The surface we are looking at was almost entirely helical, a stretch of a DUF1311 domain-containing protein from Cyanobacteriota where hydrophobic side chains lay among charged and polar ones. Covering it was a minibinder of 67 residues in three helices. Every structure and outcome here was computed, and none came from an experiment.

The target sequence: MQANSANSSSQSNPRSGAIDCSNPQTQQEMNQCAAQGYENADRELQAMYQQMQGQMSDNARSQLETAQKEWVEFRTAECHLEAKANEGGSMYPTVLYRCMERVTRDRMKQLQEQVNVKRQIVN

The starting binder: MDELEELREKMEKLYQKRFKKYEKLIKKAVKEGDKEKAGDLRLEMAIANSEAYAKEMLKIIEKLLKE

Predicted structure:
């Protein structure tokens, strides 16, 4: 009874439908997990953005809308620049999306500090 | 490349101009006891400063991406 253990991995592996992002096993899984991390951060940013808009004057809301559009372009350009050395390689999506997550979370910190300044005055 | 130095100089001028505008408005709102308006104005100023930086930095990044 020897060579048959290699046979079982291709057919009965139910893991192909779910990814454990605490321990990705392949470059494809790493890329997908990096994209998921960015999507989660972006979703959190959008929730923060909407909450801020509900608490702002019309002038501040208009400035935030313009700033956010320009910031989205900045995020894309910055992360493409950071990932440029990996362009065409299998790691490119991981490098790109990890940068996008990091820059997105930095933006969330920046917006939170701006909200904190307002709260100090109102409270 | 001196683009970062030009960015610093441009941002200093923009920040100073914006601070002068908002400082007057904030002082007026504080004198009137309108804390909500004063807070809104400080938030507007902070957003505008971060927007200006992102806008100018994007121009530099786009140039670098073409090179």
């Amino acid at each position: 009874m020897q060579a048959n253990s290699a046979n079982s991995s291709s057919q009965s592996n139910p893991r192909s439908g779910a990814i454990d992002c605490s321990n990705p096993q392949t470059q494809q899984e790493m890329n997908q997990c990096a994209a998921q991390g960015y999507e989660n951060a972006d979703r959190e940013l959008q929730a923060m953005y909407q909450q801020m808009q509900g608490q702002m004057s019309d002038n501040a809301r208009s400035q935030l809308e313009t700033a956010q559009k320009e910031w989205v372009e900045f995020r894309t350009a910055e992360c493409h620049l950071e990932a440029k050395a990996n362009e065409g390689g299998s790691m490119y999506p991981t490098v790109l999306y990890r940068c996008m997550e990091r820059v997105t979370r930095d933006r969330m910190k920046q917006l939170q500090e701006q909200v904190n300044v307002k709260r100090q005055i109102v409270n | 490349m001196d683009e970062l130095e030009e960015l610093r100089e441009k941002m200093e001028k923009l920040y100073q101009k914006r601070f002068k505008k908002y400082e007057k408005l904030i002082k007026k709102a504080v004198k009137e006891g309108d804390k909500e308006k004063a807070g809104d104005l400080r938030l507007e100023m902070a957003i505008a400063n971060s927007e200006a930086y992102a806008k100018e930095m994007l121009k530099i990044i786009e140039k670098l991406l073409k090179e």

At the outset, the binder's second helix ran past the target's M56, L64, Q114 and V117, while its third lay against the target's F74, A77 and L81. Each design was made from the best one so far, which I'll call the reference, and compared with it.

## Design 1: positions 38 and 65

Basically, A to L at position 38 with L to A at position 65 pushed predicted binding downward. The binder's A38 had made no steady contact, whereas its L65 had rested on the target's A77 and L81. Alanine offers less hydrophobic surface, but the model could not place this design reliably, and neither substitution can be singled out.

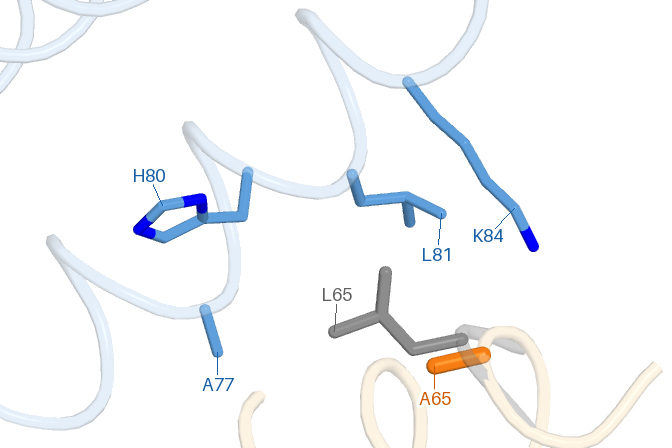
L to A at position 65 near the target's A77, H80, L81 and K84, with the old side chain gray, the new one orange and target residues blue. In every panel, a dashed line is a polar contact in that particular model; the text counts only contacts that most of the models share.

## Design 2: position 51

For E to S at position 51, the affinity prediction was an improvement over the reference. This loop glutamate had touched the target's T66, A67 and E70, bringing like charges together. Serine kept the A67 contact and hydrogen-bonded to E70, so a repulsion probably gave way to an attraction. Elsewhere, the binder's K35 reached the target's V122, and its E44 hydrogen-bonded to the target's N59. This design became the reference.

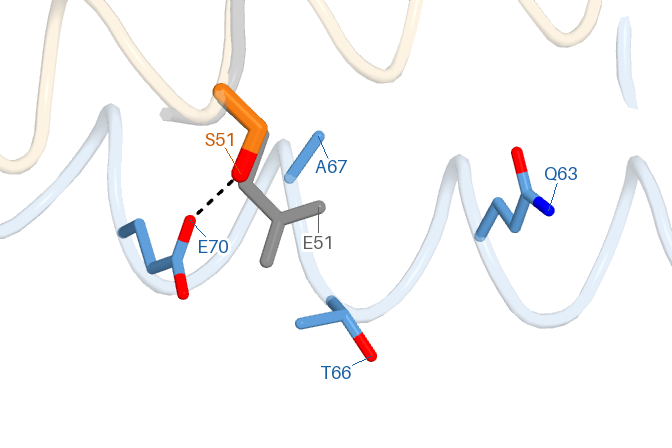
E to S at position 51, with the target's Q63, T66, A67 and E70.

## Design 3: position 61

Judged against the reference, the design with I to V at position 61 had a looser predicted hold. From the third helix, isoleucine had reached the target's F74, A77, E78 and L81. Valine, one carbon smaller, kept only A77 and L81, and the binder's A46 lost its backbone hydrogen bond to the target's Q114. In this setting, valine seemed too short to cover the patch.

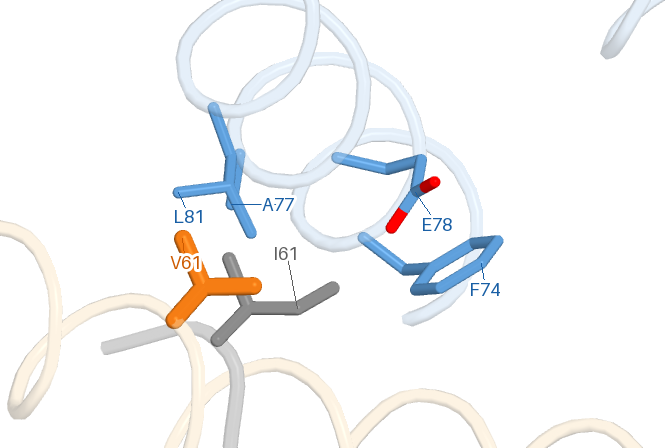
I to V at position 61, with the target's F74, A77, E78 and L81.

## Design 4: position 55

The design with K to F at position 55, set against the reference, was predicted to be a weaker binder. This third-helix lysine had only grazed the target's E70. Losing a positive charge near that acid may have mattered, but there was no dependable model of the new complex to check.

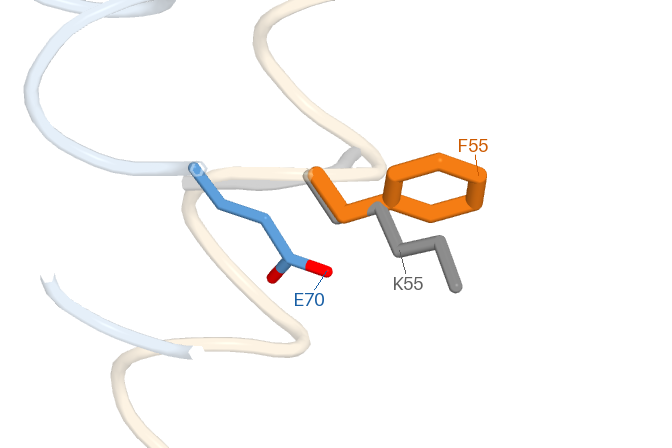
K to F at position 55, beside the target's E70.

## Design 5: position 42

With R to F at position 42, the modelled interaction was essentially undisturbed. On the second helix, arginine had lain against the target's V117 and I121, and phenylalanine added Q114. The binder's K55 also met the target's E70, but its A46 and S50 lost hydrogen bonds to Q114. Gains and losses may have cancelled, and the reference stayed.

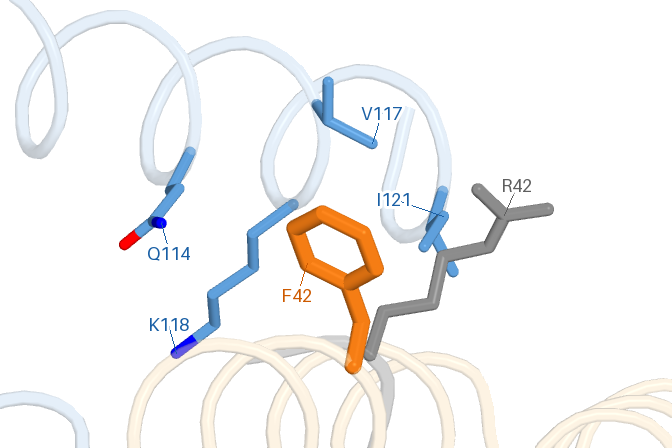
R to F at position 42, with the target's Q114, V117, K118 and I121.

## Design 6: position 44

When E to H at position 44 was applied, expected binding went down. This second-helix glutamate had hydrogen-bonded to the target's N59 and touched A60 and Q63. Histidine's ring may have been unable to reproduce that arrangement, although the new complex was too uncertain to say.

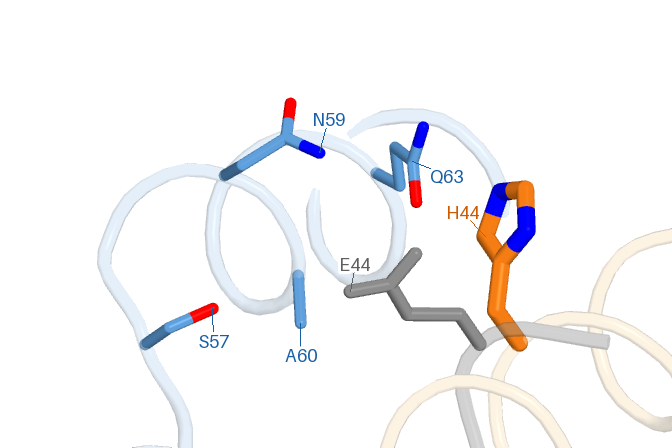
E to H at position 44, with the target's S57, N59, A60 and Q63.

## Design 7: position 47

Basically, I to L at position 47 left predicted binding where it was. Both of these hydrophobic isomers reached from the second helix to the target's Q63 and L64, and leucine added A67. The binder gained a backbone hydrogen bond to the target's K84, but lost hydrogen bonds to Q114 and a contact with K118. Either shape appeared acceptable, and isoleucine stayed.

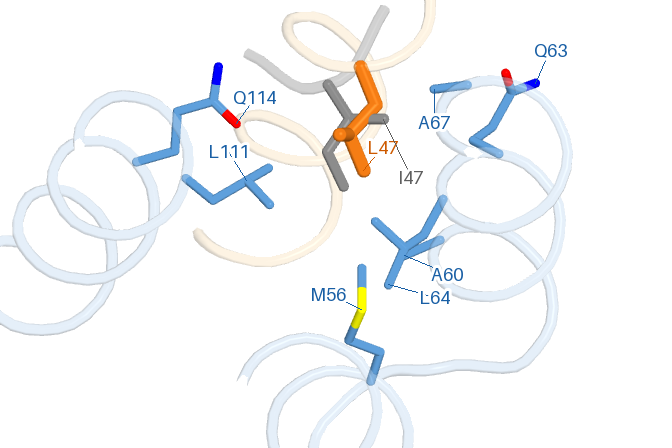
I to L at position 47, with target residues including Q63, L64 and A67.

## Design 8: positions 36 and 51

For E to D at position 36 with S to T at position 51, the affinity prediction was a decline from the reference. The binder's E36 had only brushed the target's K118, while its S51 had touched A67 and hydrogen-bonded to E70. Threonine keeps the hydroxyl but adds a methyl, which might have crowded the loop. With paired substitutions and no reliable placement, that remained a guess.

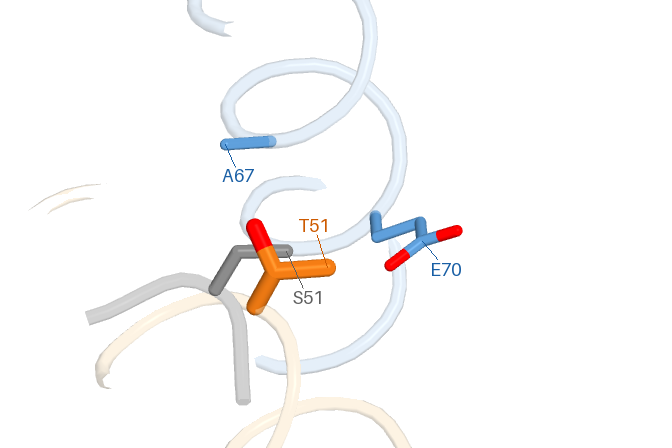
S to T at position 51, with the target's A67 and E70.

## Design 9: positions 42 and 54

Judged against the reference, the design with R to Q at position 42 and A to Q at position 54 had a firmer predicted hold. Glutamine at 42 kept arginine's contacts with the target's V117 and I121. On the third helix, A54 had scarcely reached the target's F74, whereas glutamine lay against both W71 and F74. The binder's K55 also settled against the target's E70. Covering those aromatic rings plausibly helped, though neither substitution was tested alone. Both went into the new reference.

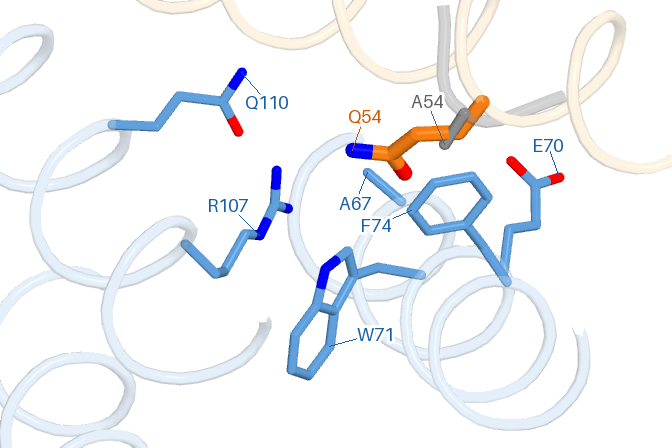
A to Q at position 54, with target residues including E70, W71 and F74.

## Design 10: positions 39 and 42

The design with G to S at position 39 and Q to F at position 42, set against the reference, was predicted to be a far weaker binder. Glycine had skimmed the target's K118, I121 and V122, and serine pressed against K118 and I121. Phenylalanine kept I121 but lost V117. New hydrogen bonds to the target's Q63 and R107 did not compensate. Since phenylalanine had been tolerated in design 5, crowding at 39 was a reasonable suspect, but an unproven one.

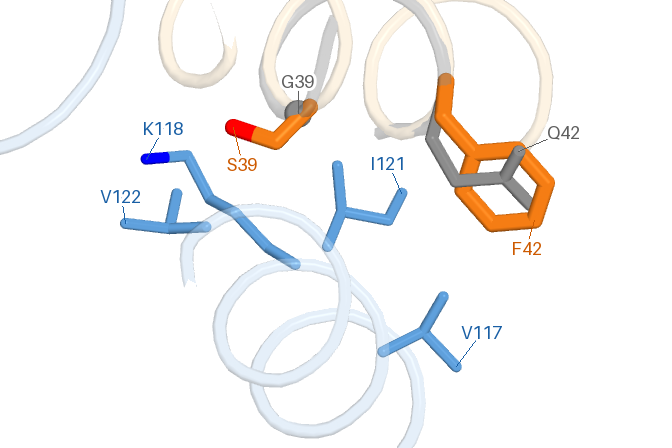
G to S at position 39 and Q to F at position 42, with the target's V117, K118, I121 and V122.

## Design 11: position 3

With E to Q at position 3, the modelled interaction was much as before. Neither side chain on the first helix made steady contact with the target, which probably explains why removing the charge mattered so little. The reference was unchanged.

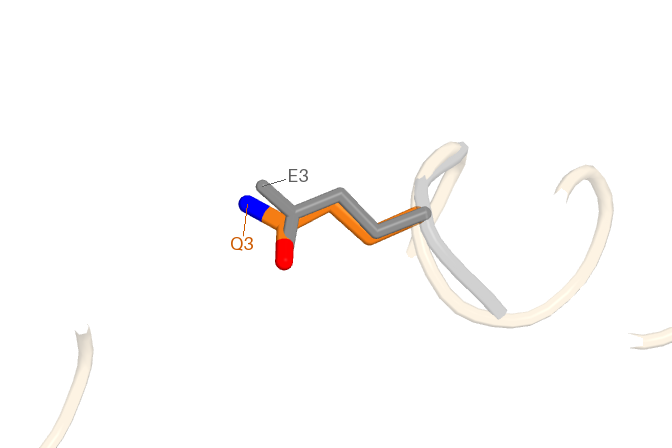
E to Q at position 3, with no target residue near enough to draw.

## Design 12: positions 3, 42, 43 and 61

When E to Q at position 3, Q to F at position 42, L to D at position 43 and I to V at position 61 were applied together, expected binding went up. The binder shifted on the target. Its Q3 still made no steady contact, but its F42 left the target's V117, kept I121 and added M52, M56, Q114 and K118, a largely hydrophobic setting suited to a ring. Position 43 kept the target's M56 and exchanged Q114 for A60. Valine at 61 now reached everything isoleucine had.

The first helix gained contacts too, with the binder's L4 on the target's L81 and E82, and its L7 on F74. Salt bridges to the target's K118 and a contact with V122 were lost. Notice that valine at 61 had hurt the prediction on its own, so the benefit probably belonged to the combination and its new placement. All four substitutions were carried into the reference.

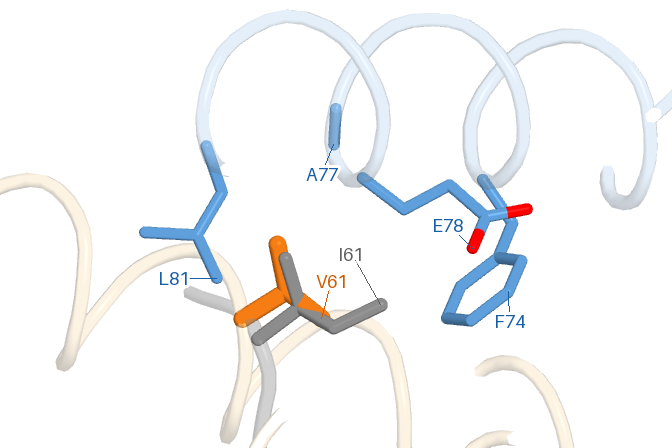
I to V at position 61, with the target's F74, A77, E78 and L81.

## Design 13: positions 7 and 50

Basically, L to Y at position 7 with S to L at position 50 pushed predicted binding sharply downward. The binder's S50 had touched the target's A67 and hydrogen-bonded to R107. Leucine reached M52, L64, R107 and L111, with a backbone hydrogen bond to R107. But tyrosine at 7 lost the target's F74, the binder's L4 left L81 and E82, and its R8 lost a salt bridge to E82. Loosening the first helix apparently outweighed the extra packing, whichever substitution caused it.

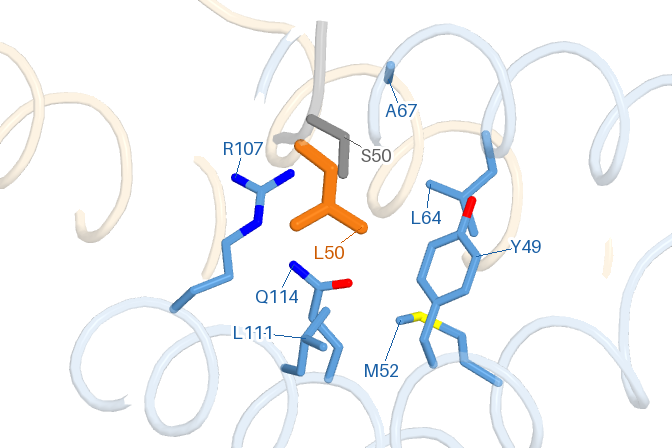
S to L at position 50, with target residues including M52, L64, R107 and L111.

## Design 14: positions 4 and 19

For L to Y at position 4 with F to H at position 19, the affinity prediction was a steep decline from the reference. Tyrosine traded leucine's contacts with the target's L81 and E82 for packing and a hydrogen bond at E78. Phenylalanine had covered the target's E113, Q114 and V117, while the more polar histidine kept only E113. The binder's L7 also left the target's F74, and its R8 no longer paired with E82. The hydrogen bond seemed a poor return for so much lost along the first helix.

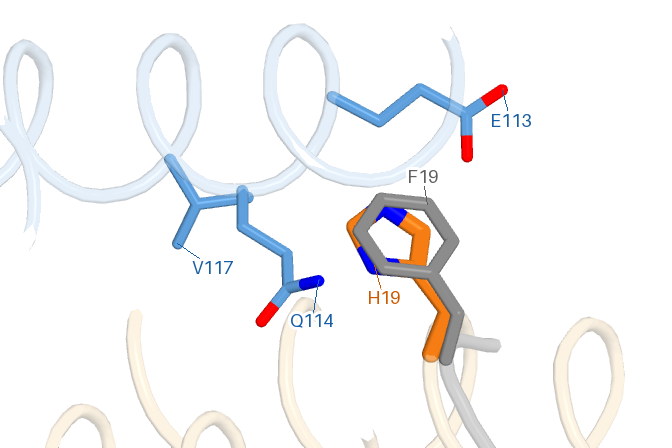
F to H at position 19, with the target's E113, Q114 and V117.

## Design 15: positions 8, 15, 19 and 58

Judged against the reference, the design with R to F at position 8, Y to F at position 15, F to V at position 19 and L to D at position 58 had a far looser predicted hold. The binder's R8 had formed salt bridges with the target's E78 and E82, despite the nearby R102. Its Y15 had hydrogen-bonded to the target's E113 and the backbone of Q110. With that charge and hydroxyl gone, and 19 shortened, none of these three positions held a steady contact.

Aspartate at 58 still touched the target's F74, putting a charge where leucine had been. The binder shifted, its L4 and L7 disengaged, and its F42 and D43 gained contacts with the target's V117 and K118, respectively. Releasing the first helix was the likely cost.

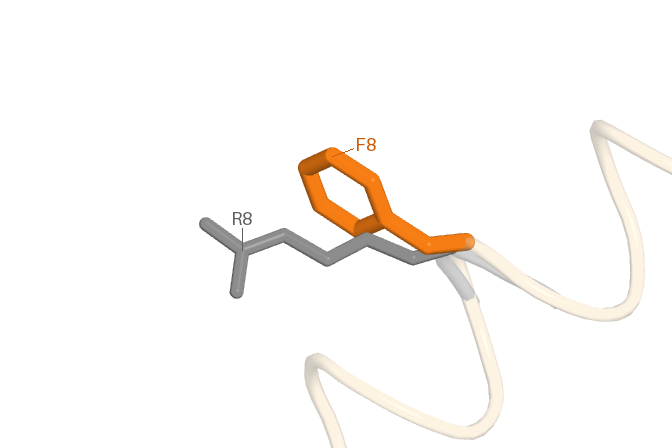
R to F at position 8, with the old binder laid onto the new pose and no target residue near enough to draw.

## Design 16: positions 15, 47, 64 and 67

The design with Y to H at position 15, I to Y at position 47, L to F at position 64 and E to Y at position 67, set against the reference, was predicted to bind much more weakly. Histidine lost tyrosine's contacts with the target's Q110 and E113. Tyrosine at 47 kept the target's Q63 and L64, exchanging A60 for M52 and M56. The binder's L64 had packed against the target's L81 and made a backbone hydrogen bond to K84, but phenylalanine hardly reached either. Position 67 lost its faint touch on K84.

The binder shifted and its L4 and L7 let go again, which a new salt bridge from its D43 to the target's K118 did not offset. The added bulk may have disturbed the fit, but no single substitution could be blamed.

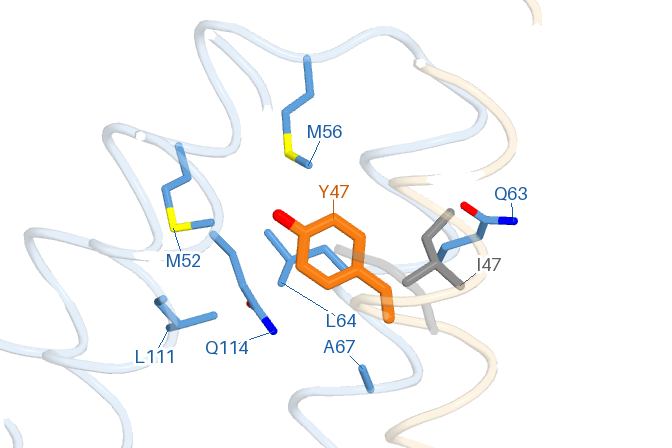
I to Y at position 47, with target residues including M52, M56, Q63 and L64.

## Design 17: positions 23 and 42

With E to F at position 23 and F to K at position 42, the modelled interaction was badly undermined. The binder's E23 had been at the fringe of the target's V117, while its F42 had sat among the target's M52, M56, Q114, K118 and I121. Lysine would bring a charge to those hydrophobic groups and close to another lysine. Still, arginine had been accommodated at 42 in the earlier placement, position 23 also changed, and no trustworthy complex emerged to settle the cause.

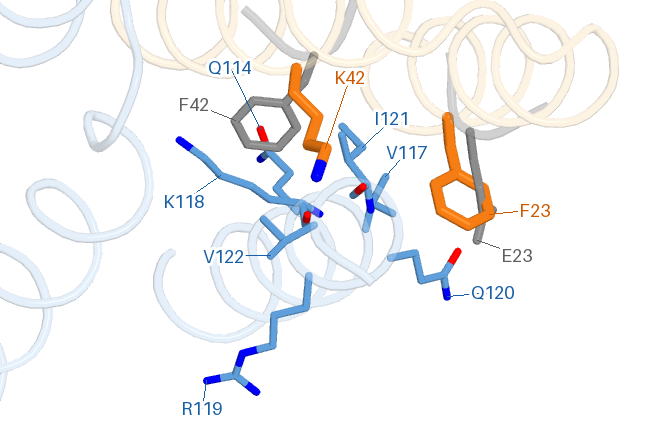
F to K at position 42 and E to F at position 23, laid onto the earlier design's pose, with target residues including Q114, V117, K118 and I121.

## What the predictions favored

The best overall was design 12, with a confidently modelled interface and far better predicted binding than the start. Relative to the starting binder, it carried Q3, F42, D43, S51, Q54 and V61.

Its sequence: MDQLEELREKMEKLYQKRFKKYEKLIKKAVKEGDKEKAGDLFDEMAIANSSAYQKEMLKIVEKLLKE

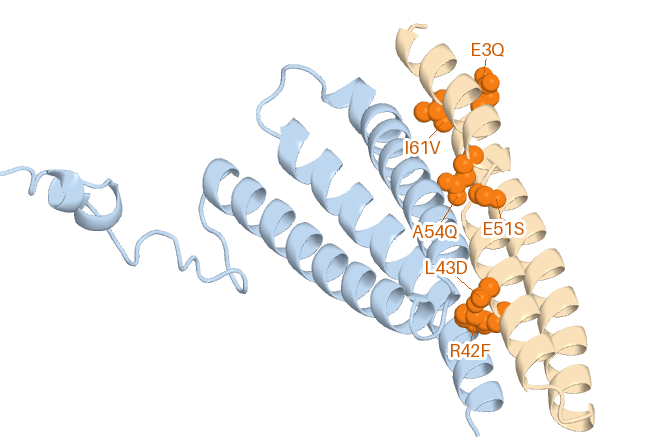
The whole final complex, with the target pale blue, the binder pale orange and side chains that differ from the start as orange spheres.

So what did this target want? The predictions favored hydrophobic cover in two regions. Around the target's F74, A77 and L81, that came from the binder's L4, L7, M11, M57, L58, V61, L64 and L65. Around the target's M52, M56, L64, V117 and I121, it came from the binder's F19, I26, F42 and I47. Leucine served about equally at 47 when tested, while the phenylalanine at 42 and valine at 61 paid off only within a combination.

They also favored polar partners in particular places: arginine at binder position 8 for the target's E78 and E82, tyrosine at 15 for Q110 and E113, serine at 50 for R107, and glutamine at 54 against W71. Near the target's E70, they preferred serine at 51 and lysine at 55.

The things to avoid, by these predictions, were glutamate at 51, phenylalanine at 55, histidine at 44 and, less certainly, a side chain at 39. Above all, once the first helix was engaged, every design that loosened it fared far worse in the model, whatever contacts it gained elsewhere.